# Tuning a minibinder against an alpha/beta hydrolase fold protein

The starting design is a 69-residue minibinder with no settled place on its target: the prediction cannot dock it with confidence. That target is an alpha/beta hydrolase fold domain-containing protein from an uncultured Clostridium species, and the sequence used here may be just one domain of it.

Target sequence: MPKEKGRNNIIFQIHGGGYIVALCDPYRDTAVKYSQMVGGAEVFSVDYRVAPTNRYPAALEDAVTVYKWILEQGYDSNNIIITGDSAGGNLALATTLYLKDHNIPLPKAVIVFHLGVMQQMIFHQ

Starting design: PKVTVYRGKVQALLELEDDDGNTLLPPPLDPNPKVRARLDDGVVIIEIGPPDYPFPDSEPFDYDTFDLN

Predicted structure:
């Protein structure tokens, strides 16, 4: 079935928010838009543990856990695109370094939106 | 999915569109974003920032990595 091993890219979204904002509606709206793109890309968003209740490396552990879970579902790592904005972009890069250091199959691409670029998309509703 | 990179000959072809044909990435960027792209162990890394984003000048993109001929 196409969902488990499709040729379509899938998107692993790692939301921003300075490591203190949990997954919330503007980020969900972005994920919905990704899922509606032509060709039917599936989007996986991680609701990682944030400060101050949690501290490093909780967010990284959660991102890696979800990435590994995606692989366990049968998705090809060469079809995975990790996206992240602001703090989520830094987490996306850190996640990728972790995958490399632990010889876990790497994603196709990582797209990082630094502070100031994604602010309009998330908060100008 | 395509991403168009506006630096020299580098073009990353990762494009995300909704059902109306609107591009989701990069959705509403400044008209002149600062973009850096590199290839790191087979992974395409694209970093997008506002025009004044302080990307390190001493860490230039690998020019051969951006040539997607």
């Amino acid at each position: 079935m196409p969902k488990e091993k499709g040729r379509n890219n899938i998107i692993f979204q790692i939301h921003g928010g300075g490591y203190i904002v949990a997954l919330c509606d503007p980020y969900r709206d972005t994920a919905v838009k990704y899922s509606q793109m032509v060709g039917g890309a599936e989007v996986f968003s991680v609701d990682y543990r944030v400060a101050p209740t949690n501290r490093y490396p909780a967010a990284l552990e959660d991102a890696v856990t979800v990435y590994k879970w995606i692989l366990e579902q049968g998705y090809d790592s060469n079809n995975i695109i990790i996206t992240g904005d602001s703090a989520g972009g830094n987490l996306a890069l850190a996640t990728t370094l972790y995958l490399k250091d632990h010889n876990i199959p790497l994603p196709k691409a990582v797209i990082v939106f630094h502070l100031g670029v994604m602010q309009q998309m998330i908060f100008h509703q | 999915p395509k991403v168009t990179v506006y630096r020299g000959k580098v073009q990353a072809l990762l494009e995300l569109e909704d059902d109306d044909g609107n591009t989701l990435l990069p959705p509403p960027l400044d008209p002149n974003p600062k973009v850096r792209a590199r290839l790191d162990d087979g992974v395409v890394i694209i970093e997008i920032g506002p025009p004044d984003y302080p990307f390190p000048d001493s860490e230039p993109f690998d020019y051969d990595t951006f040539d997607l001929n």

Nobody has measured binding here, so every structure and outcome below comes from computation. Each step makes one or more substitutions in the binder and compares the result with the best design so far.

Step 1. Methionine in place of Ile46 and lysine in place of Tyr53 leave predicted binding about the same. The first puts a flexible side chain in the binder's fifth strand, and the second turns an aromatic loop residue into a charged one. The binder still has no reliable pose, and the starting design stays.

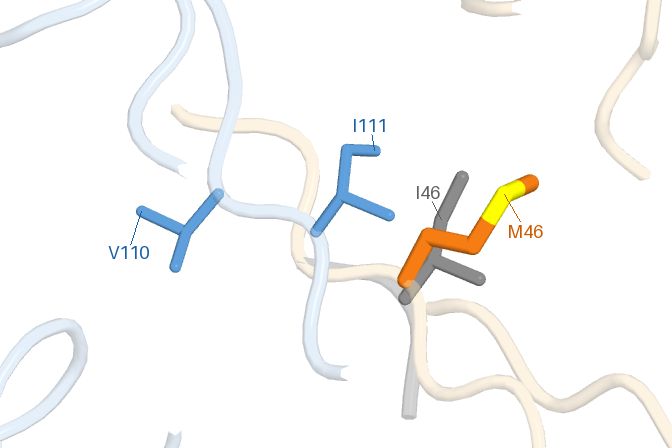
Methionine in place of Ile46 near target Val110 and Ile111, with the old side chain gray, the new one orange and target residues blue, as in all the close-ups. Each close-up shows one of several predicted models, with close polar atoms joined by dashes; some don't hold up in repeat predictions, and the text doesn't count them.

Step 2. With alanine in place of Ile46 and arginine in place of Ile48, the design is a poorer predicted binder. The fifth strand gives up branched hydrophobic side chains, a kind that generally suits sheets. That may matter, but neither version docks convincingly enough to tell.

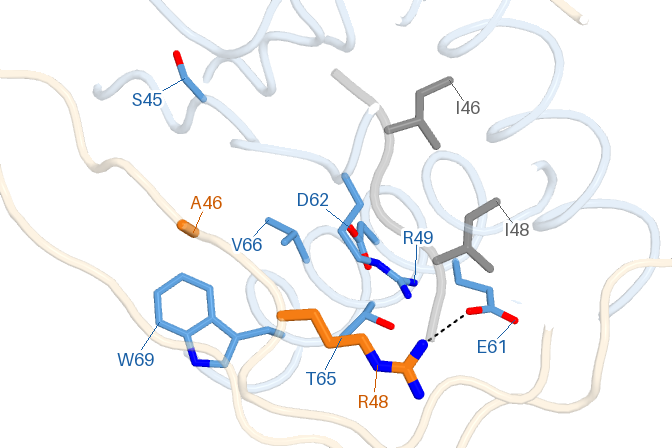
Arginine at 48 and alanine at 46, with the old binder laid onto the new pose, near target Arg49, Asp62 and Trp69.

Step 3. Valine in place of Pro27, together with alanine in place of Glu47, makes a poorer predicted binder. The third strand loses a rigid proline and the fifth loses a negative charge. The placement remains uncertain, so there are no dependable contacts to explain the drop.

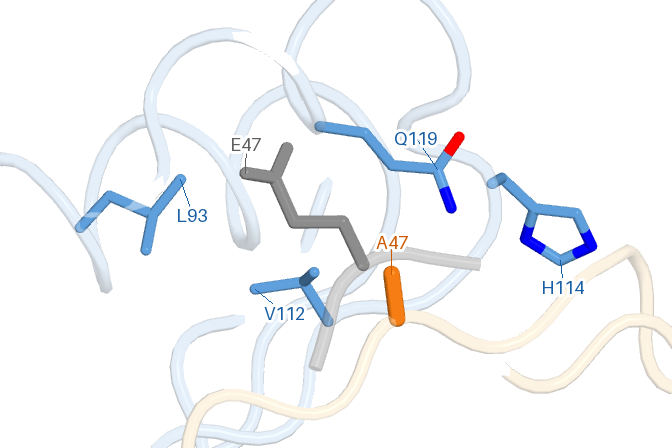
Alanine in place of Glu47, with target Leu93, Val112 and His114.

Step 4. Phenylalanine in place of Leu29 and leucine in place of Glu47 give a poorer predicted binder. Both add hydrophobic surface to the binder's strands, yet that does not bring it to rest at any definite site.

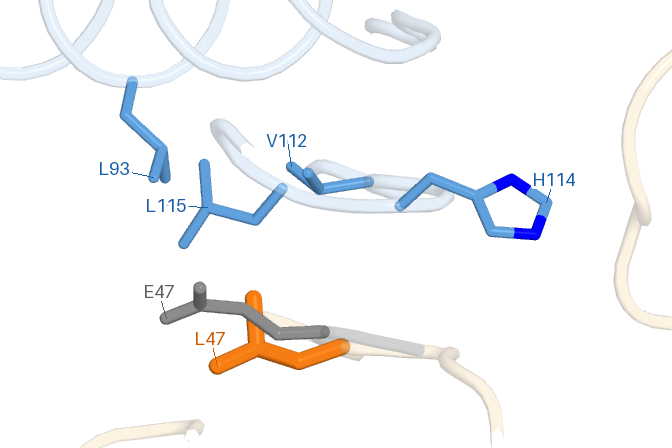
Leucine in place of Glu47, with target Val112, His114 and Leu115.

Step 5. The variant with arginine in place of Leu24 and leucine in place of Ile48 is a poorer predicted binder. One substitution adds charge to the third strand, while the other only moves a branch point in the fifth. With no trustworthy pose, the cause is unclear.

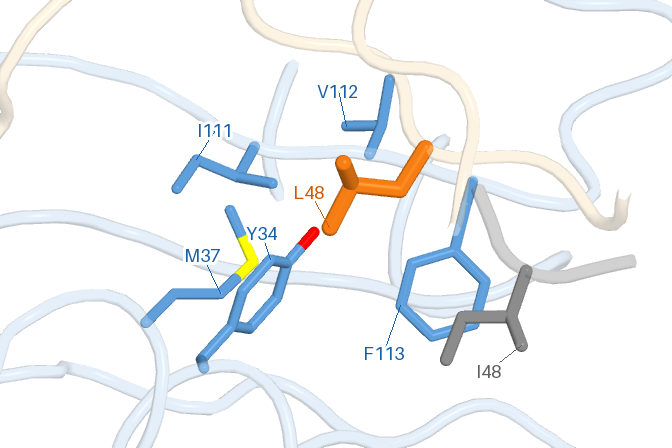
Leucine in place of Ile48, with the old binder laid onto the new pose, near target Ile111, Val112 and Phe113.

Step 6. Glutamate in place of Val43 and tyrosine in place of Phe55 yield a poorer predicted binder. These make a strand position and a loop position more polar, but the docking is too uncertain to show what either group meets.

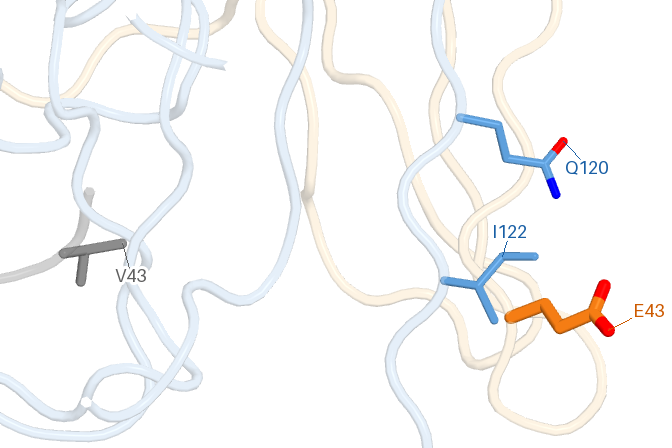
Glutamate in place of Val43, with the old binder laid onto the new pose, near target Gln120 and Ile122.

Step 7. Given glycine in place of Pro1 and methionine in place of Ile48, the design is a poorer predicted binder. The chain's tip and a side chain in the fifth strand both become more flexible, and no clear interface emerges.

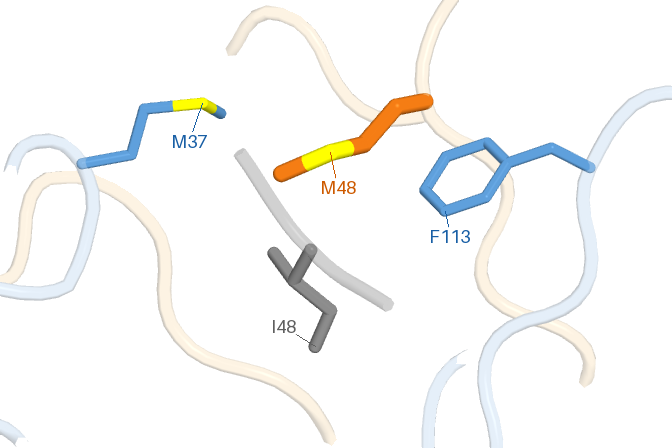
Methionine in place of Ile48, with the old binder laid onto the new pose, near target Met37 and Phe113.

Step 8. Valine in place of Ile46 and tyrosine in place of Glu47 produce a poorer predicted binder. Both newcomers are comfortable in strands, but that is not enough to fix a pose. The starting design remains the best design so far.

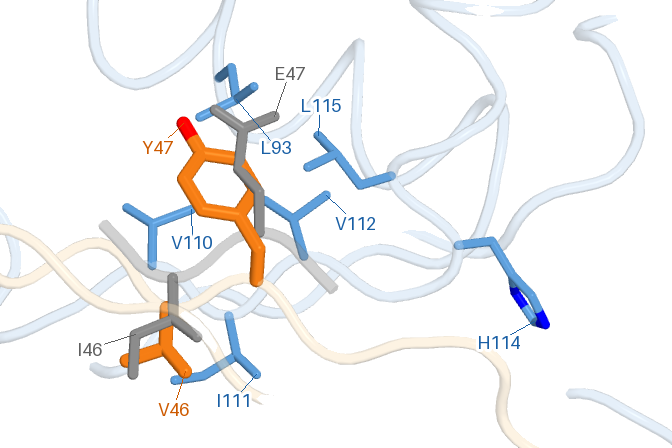
Valine at 46 and tyrosine at 47, with target Val110, Ile111, Val112 and His114.

Step 9. Methionine in place of Pro27 and phenylalanine in place of Pro28 make a far better predicted binder. The design now has a definite position: Met27 rests against target Phe113 and Met121, and Phe28 against target His124. Proline has no backbone NH to donate, so removing these prolines plausibly helps the third strand lie alongside the target's strands, while the larger side chains cover hydrophobic surface. The credit belongs to the pair, and both are carried forward.

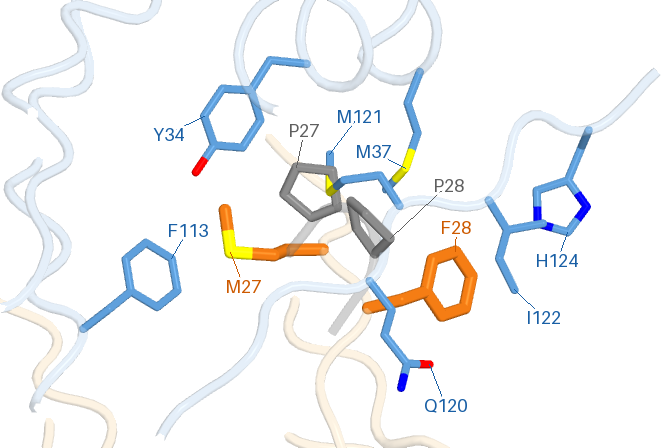
Methionine at 27 and phenylalanine at 28, with the old binder laid onto the new pose, near target Phe113, Met121, Ile122 and His124.

Step 10. With histidine in place of Leu29 and isoleucine in place of Pro50, the design is a far poorer predicted binder. Leu29 had only grazed target Phe113 and Gln120, and Pro50, in a loop, had grazed target Leu115 and Val117. Now the pose is uncertain again. Such light contacts hardly explain the loss, though a polar ring near hydrophobic residues or a reshaped loop might.

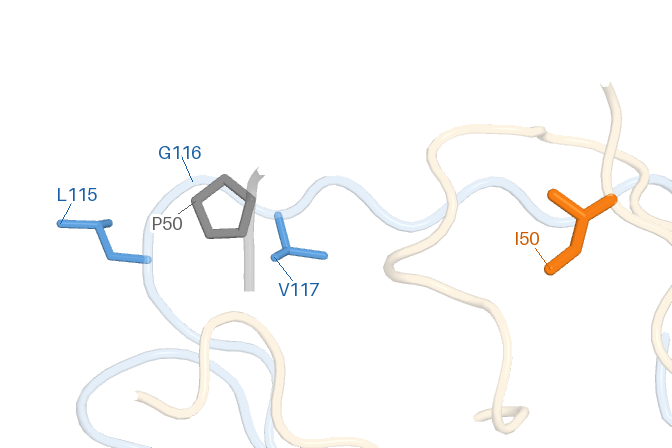
Isoleucine in place of Pro50, with the variant laid onto the earlier design's pose, near target Leu115, Gly116 and Val117.

Step 11. Asparagine in place of Leu24 gives a far poorer predicted binder. The leucine, in the third strand, lay against target Lys108 and made a backbone hydrogen bond to target Asn9. The asparagine merely brushes target Lys33 as the binder shifts. Binder Met27, Ile45 and Ile48 lose their packing on target Met121, Val110 and Val117, while binder Pro1 lands on target Asp62, Thr65 and Val66. Leucine can pack along the hydrocarbon stem of a lysine, and a short polar amide is probably a poor substitute.

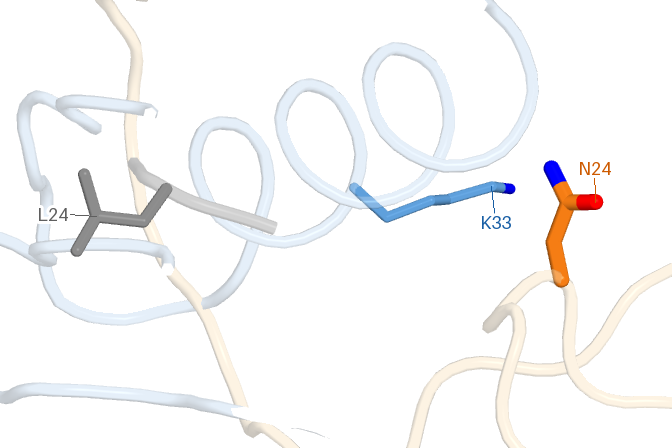
Asparagine in place of Leu24, with the old binder laid onto the new pose, near target Lys33.

Step 12. Valine in place of Gln11 and asparagine in place of Asp18 result in a poorer predicted binder. Loop position 11 makes no lasting contact either way. Asp18 was at the fringe of target Lys108, and Asn18 skims that residue along with target Arg7 and Asn9. The pose moves, and binder Leu24, Ile45 and Ile48 come off target Lys108, Val110 and Val117. Losing a negative charge near the lysine may contribute, but the substitutions are not tested separately.

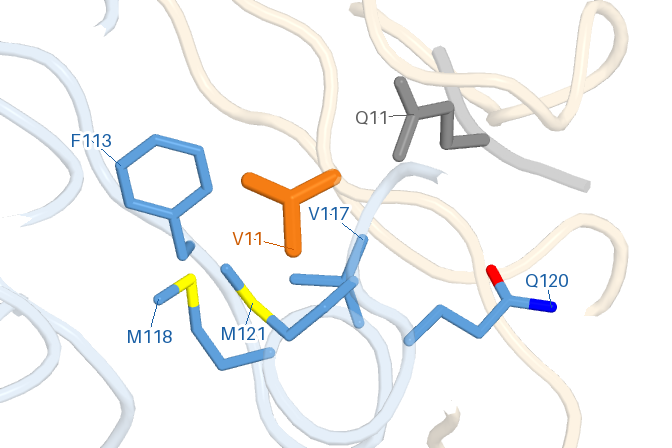
Valine in place of Gln11, with the old binder laid onto the new pose, near target Phe113, Met118 and Gln120.

Step 13. Arginine in place of Pro26 makes a better predicted binder. This third-strand position trades a glancing contact with target Met37 for one with target Phe123, and binder Met27 loses its packing on target Met121. Those changes do not account for the gain. A likelier reason is that the strand acquires another backbone NH for pairing. Arg26 is kept.

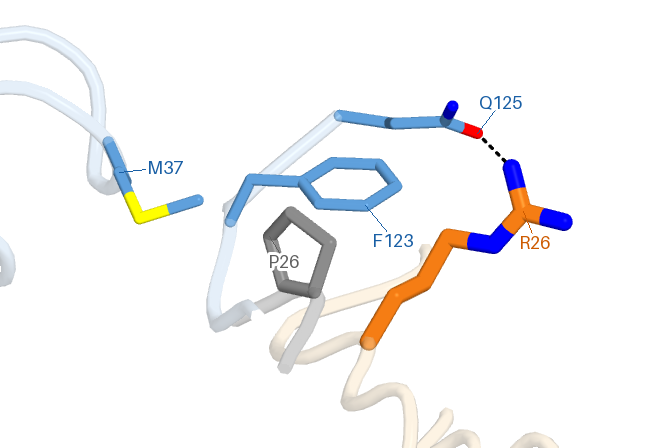
Arginine in place of Pro26, with target Met37, Phe123 and Gln125.

Step 14. Glutamate in place of Gln11 and lysine in place of Arg38 give about as good a predicted binder as before. Position 11 stays clear of the target, and position 38, in the fourth strand, loses only a marginal contact with target Leu93. Neither seems to bear much load, and neither substitution is kept.

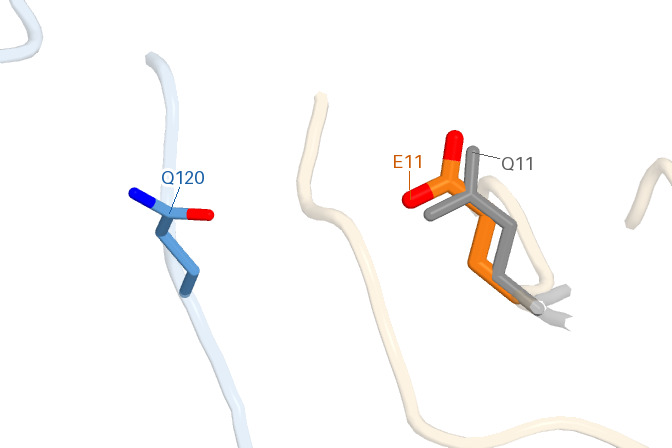
Glutamate in place of Gln11, with target Gln120.

Step 15. With arginine in place of Lys34 and alanine in place of Asp41, the design is a better predicted binder. Position 34, in the fourth strand, has no steady contact before or after. Loop position 41 packs against target Lys100 in both versions, so that contact evidently does not need an acid. The contacts leave the gain unexplained, and both substitutions join the best design so far.

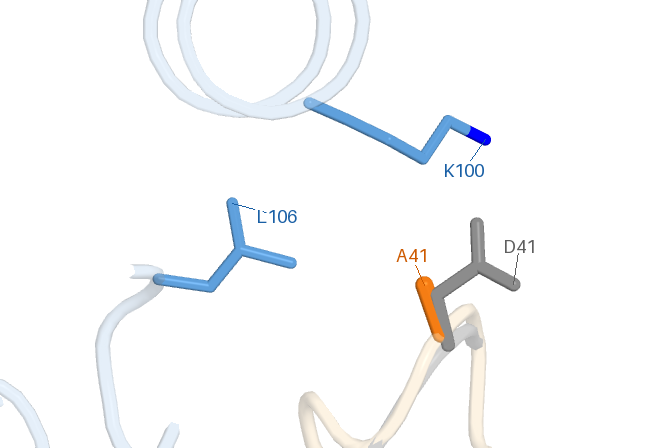
Alanine in place of Asp41, with target Lys100 and Leu106.

Step 16. Alanine in place of Ser58 and proline in place of Tyr63 make no real difference to predicted binding. Both loop positions stay off the target. Elsewhere, binder Pro50 settles against target His114 without apparent benefit, and the substitutions are dropped.

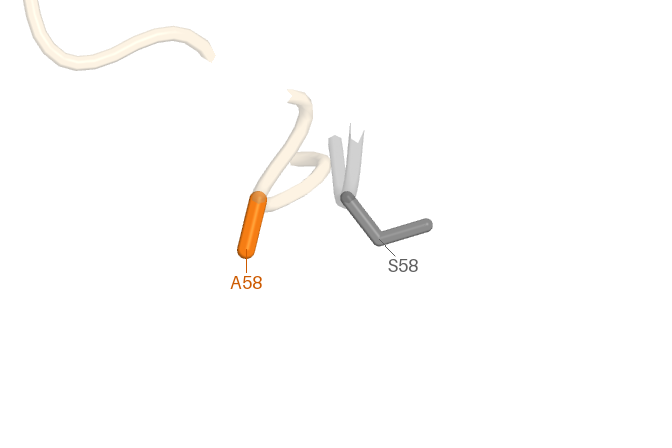
Alanine in place of Ser58, with no target residue close enough to be drawn.

Step 17. Leucine in place of Phe28 and glycine in place of Tyr53 leave a far poorer predicted binder. By this stage Phe28 packs on target Ile122 and pairs its backbone with target Gln120, while Tyr53 both leans on and hydrogen-bonds to target His114. In the variant the pose shifts, Leu28 scarcely reaches Ile122, and Gly53 has no stable contact. The aromatic rings may help hold the strands in register, although their separate contributions are unknown.

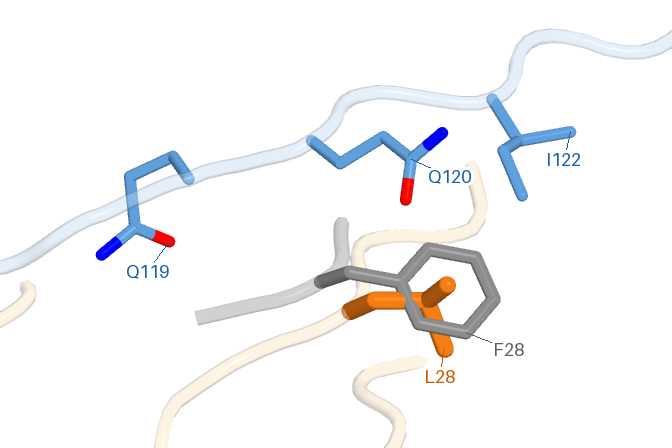
Leucine in place of Phe28, with target Gln119, Gln120 and Ile122.

Step 18. Valine in place of Glu47 is neither a better nor a poorer predicted binder. It keeps the glutamate's packing on target Val112 but cannot make its hydrogen bond to target His114. Binder Tyr53 also loses its hydrogen bond to that histidine, and binder Phe55 its packing, as Pro50 moves in. Binder Met27 swaps target Phe113 for Met118. The new packing may offset the losses, and Glu47 stays.

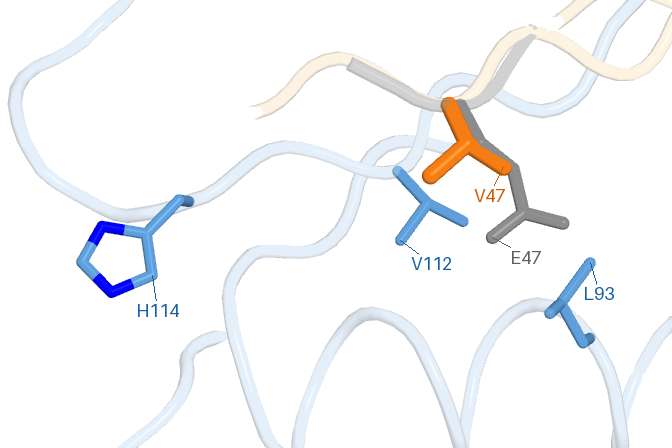
Valine in place of Glu47, with target Leu93, Val112 and His114.

Step 19. Proline in place of Arg26 and valine in place of Ile48 give a poorer predicted binder. Arg26 by now makes a backbone hydrogen bond with target Ile122, whereas the proline only brushes target Met37 and Val38. Val48 keeps the isoleucine's backbone pairing with target Val112 and His114 and its packing on target Phe113 and Val117. New packing of binder Glu47 on target His114 and binder Pro50 on target Gly116 does not compensate. Together with step 13, this points to the proline, though a cost from the valine cannot be excluded.

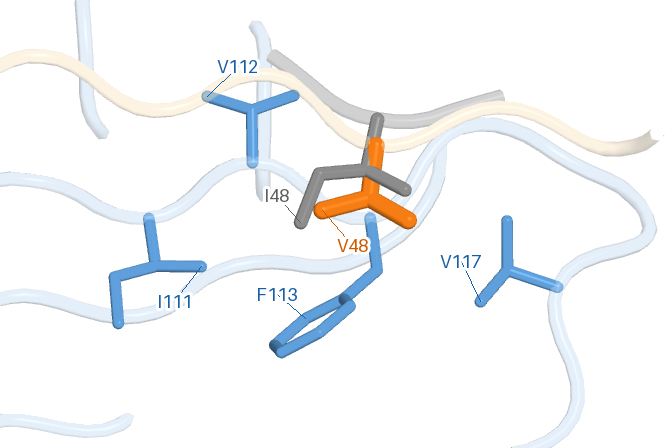
Valine in place of Ile48, with target Ile111, Val112, Phe113 and Val117.

The best design overall comes from step 15 and carries Arg26, Met27, Phe28, Arg34 and Ala41. It is a far better predicted binder than the start, with a confidently modelled interface.

Final design: PKVTVYRGKVQALLELEDDDGNTLLRMFLDPNPRVRARLDAGVVIIEIGPPDYPFPDSEPFDYDTFDLN

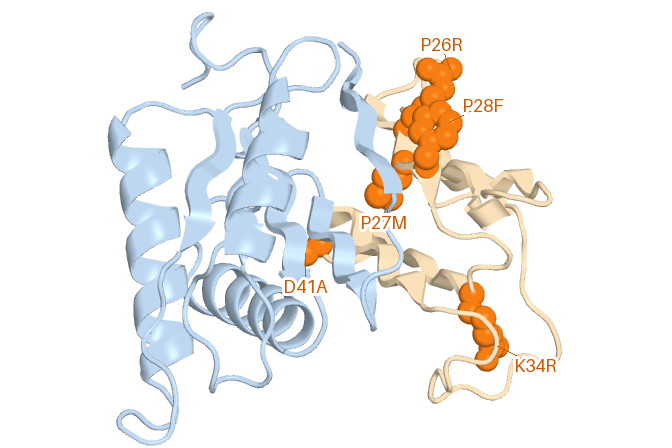
The whole final complex, with the target pale blue, the binder pale orange and the side chains that differ from the start as orange spheres.

For this target, the predictions favor a binder that pairs backbone to backbone with its strands. Binder Val44, Ile46 and Ile48 hydrogen-bond along target Lys108, Val110, Val112 and His114, while binder Arg26 and Phe28 pair with target Ile122 and Gln120. Positions 26 to 28 do best without prolines, and at 26 the backbone may matter more than the charge.

Around that pairing, the favored side chains are mostly hydrophobic. Binder Leu25 and Met27 cover target Ile111 and Met121, with Leu25 reaching Phe123 and Met27 reaching Phe113. Binder Ile48 meets target Phe113 and Val117, Phe28 rests on target Ile122, Val43 on target Leu106, Pro107 and Ala109, and Leu24 on target Lys108. At the edges, binder Asp40 forms a salt bridge with target Lys100, and Glu47, Tyr53 and Phe55 gather around target His114, although valine serves about as well at 47. Several of these positions, including 25, 40 and 44, are never varied, so their roles rest on the modelled structure alone.

The predictions argue against a small polar residue at 24, proline at 26, shrinking the aromatics at 28 and 53 together, and combining histidine at 29 with isoleucine at 50. The substitutions tried at 58 and 63, away from the interface, offer no predicted gain.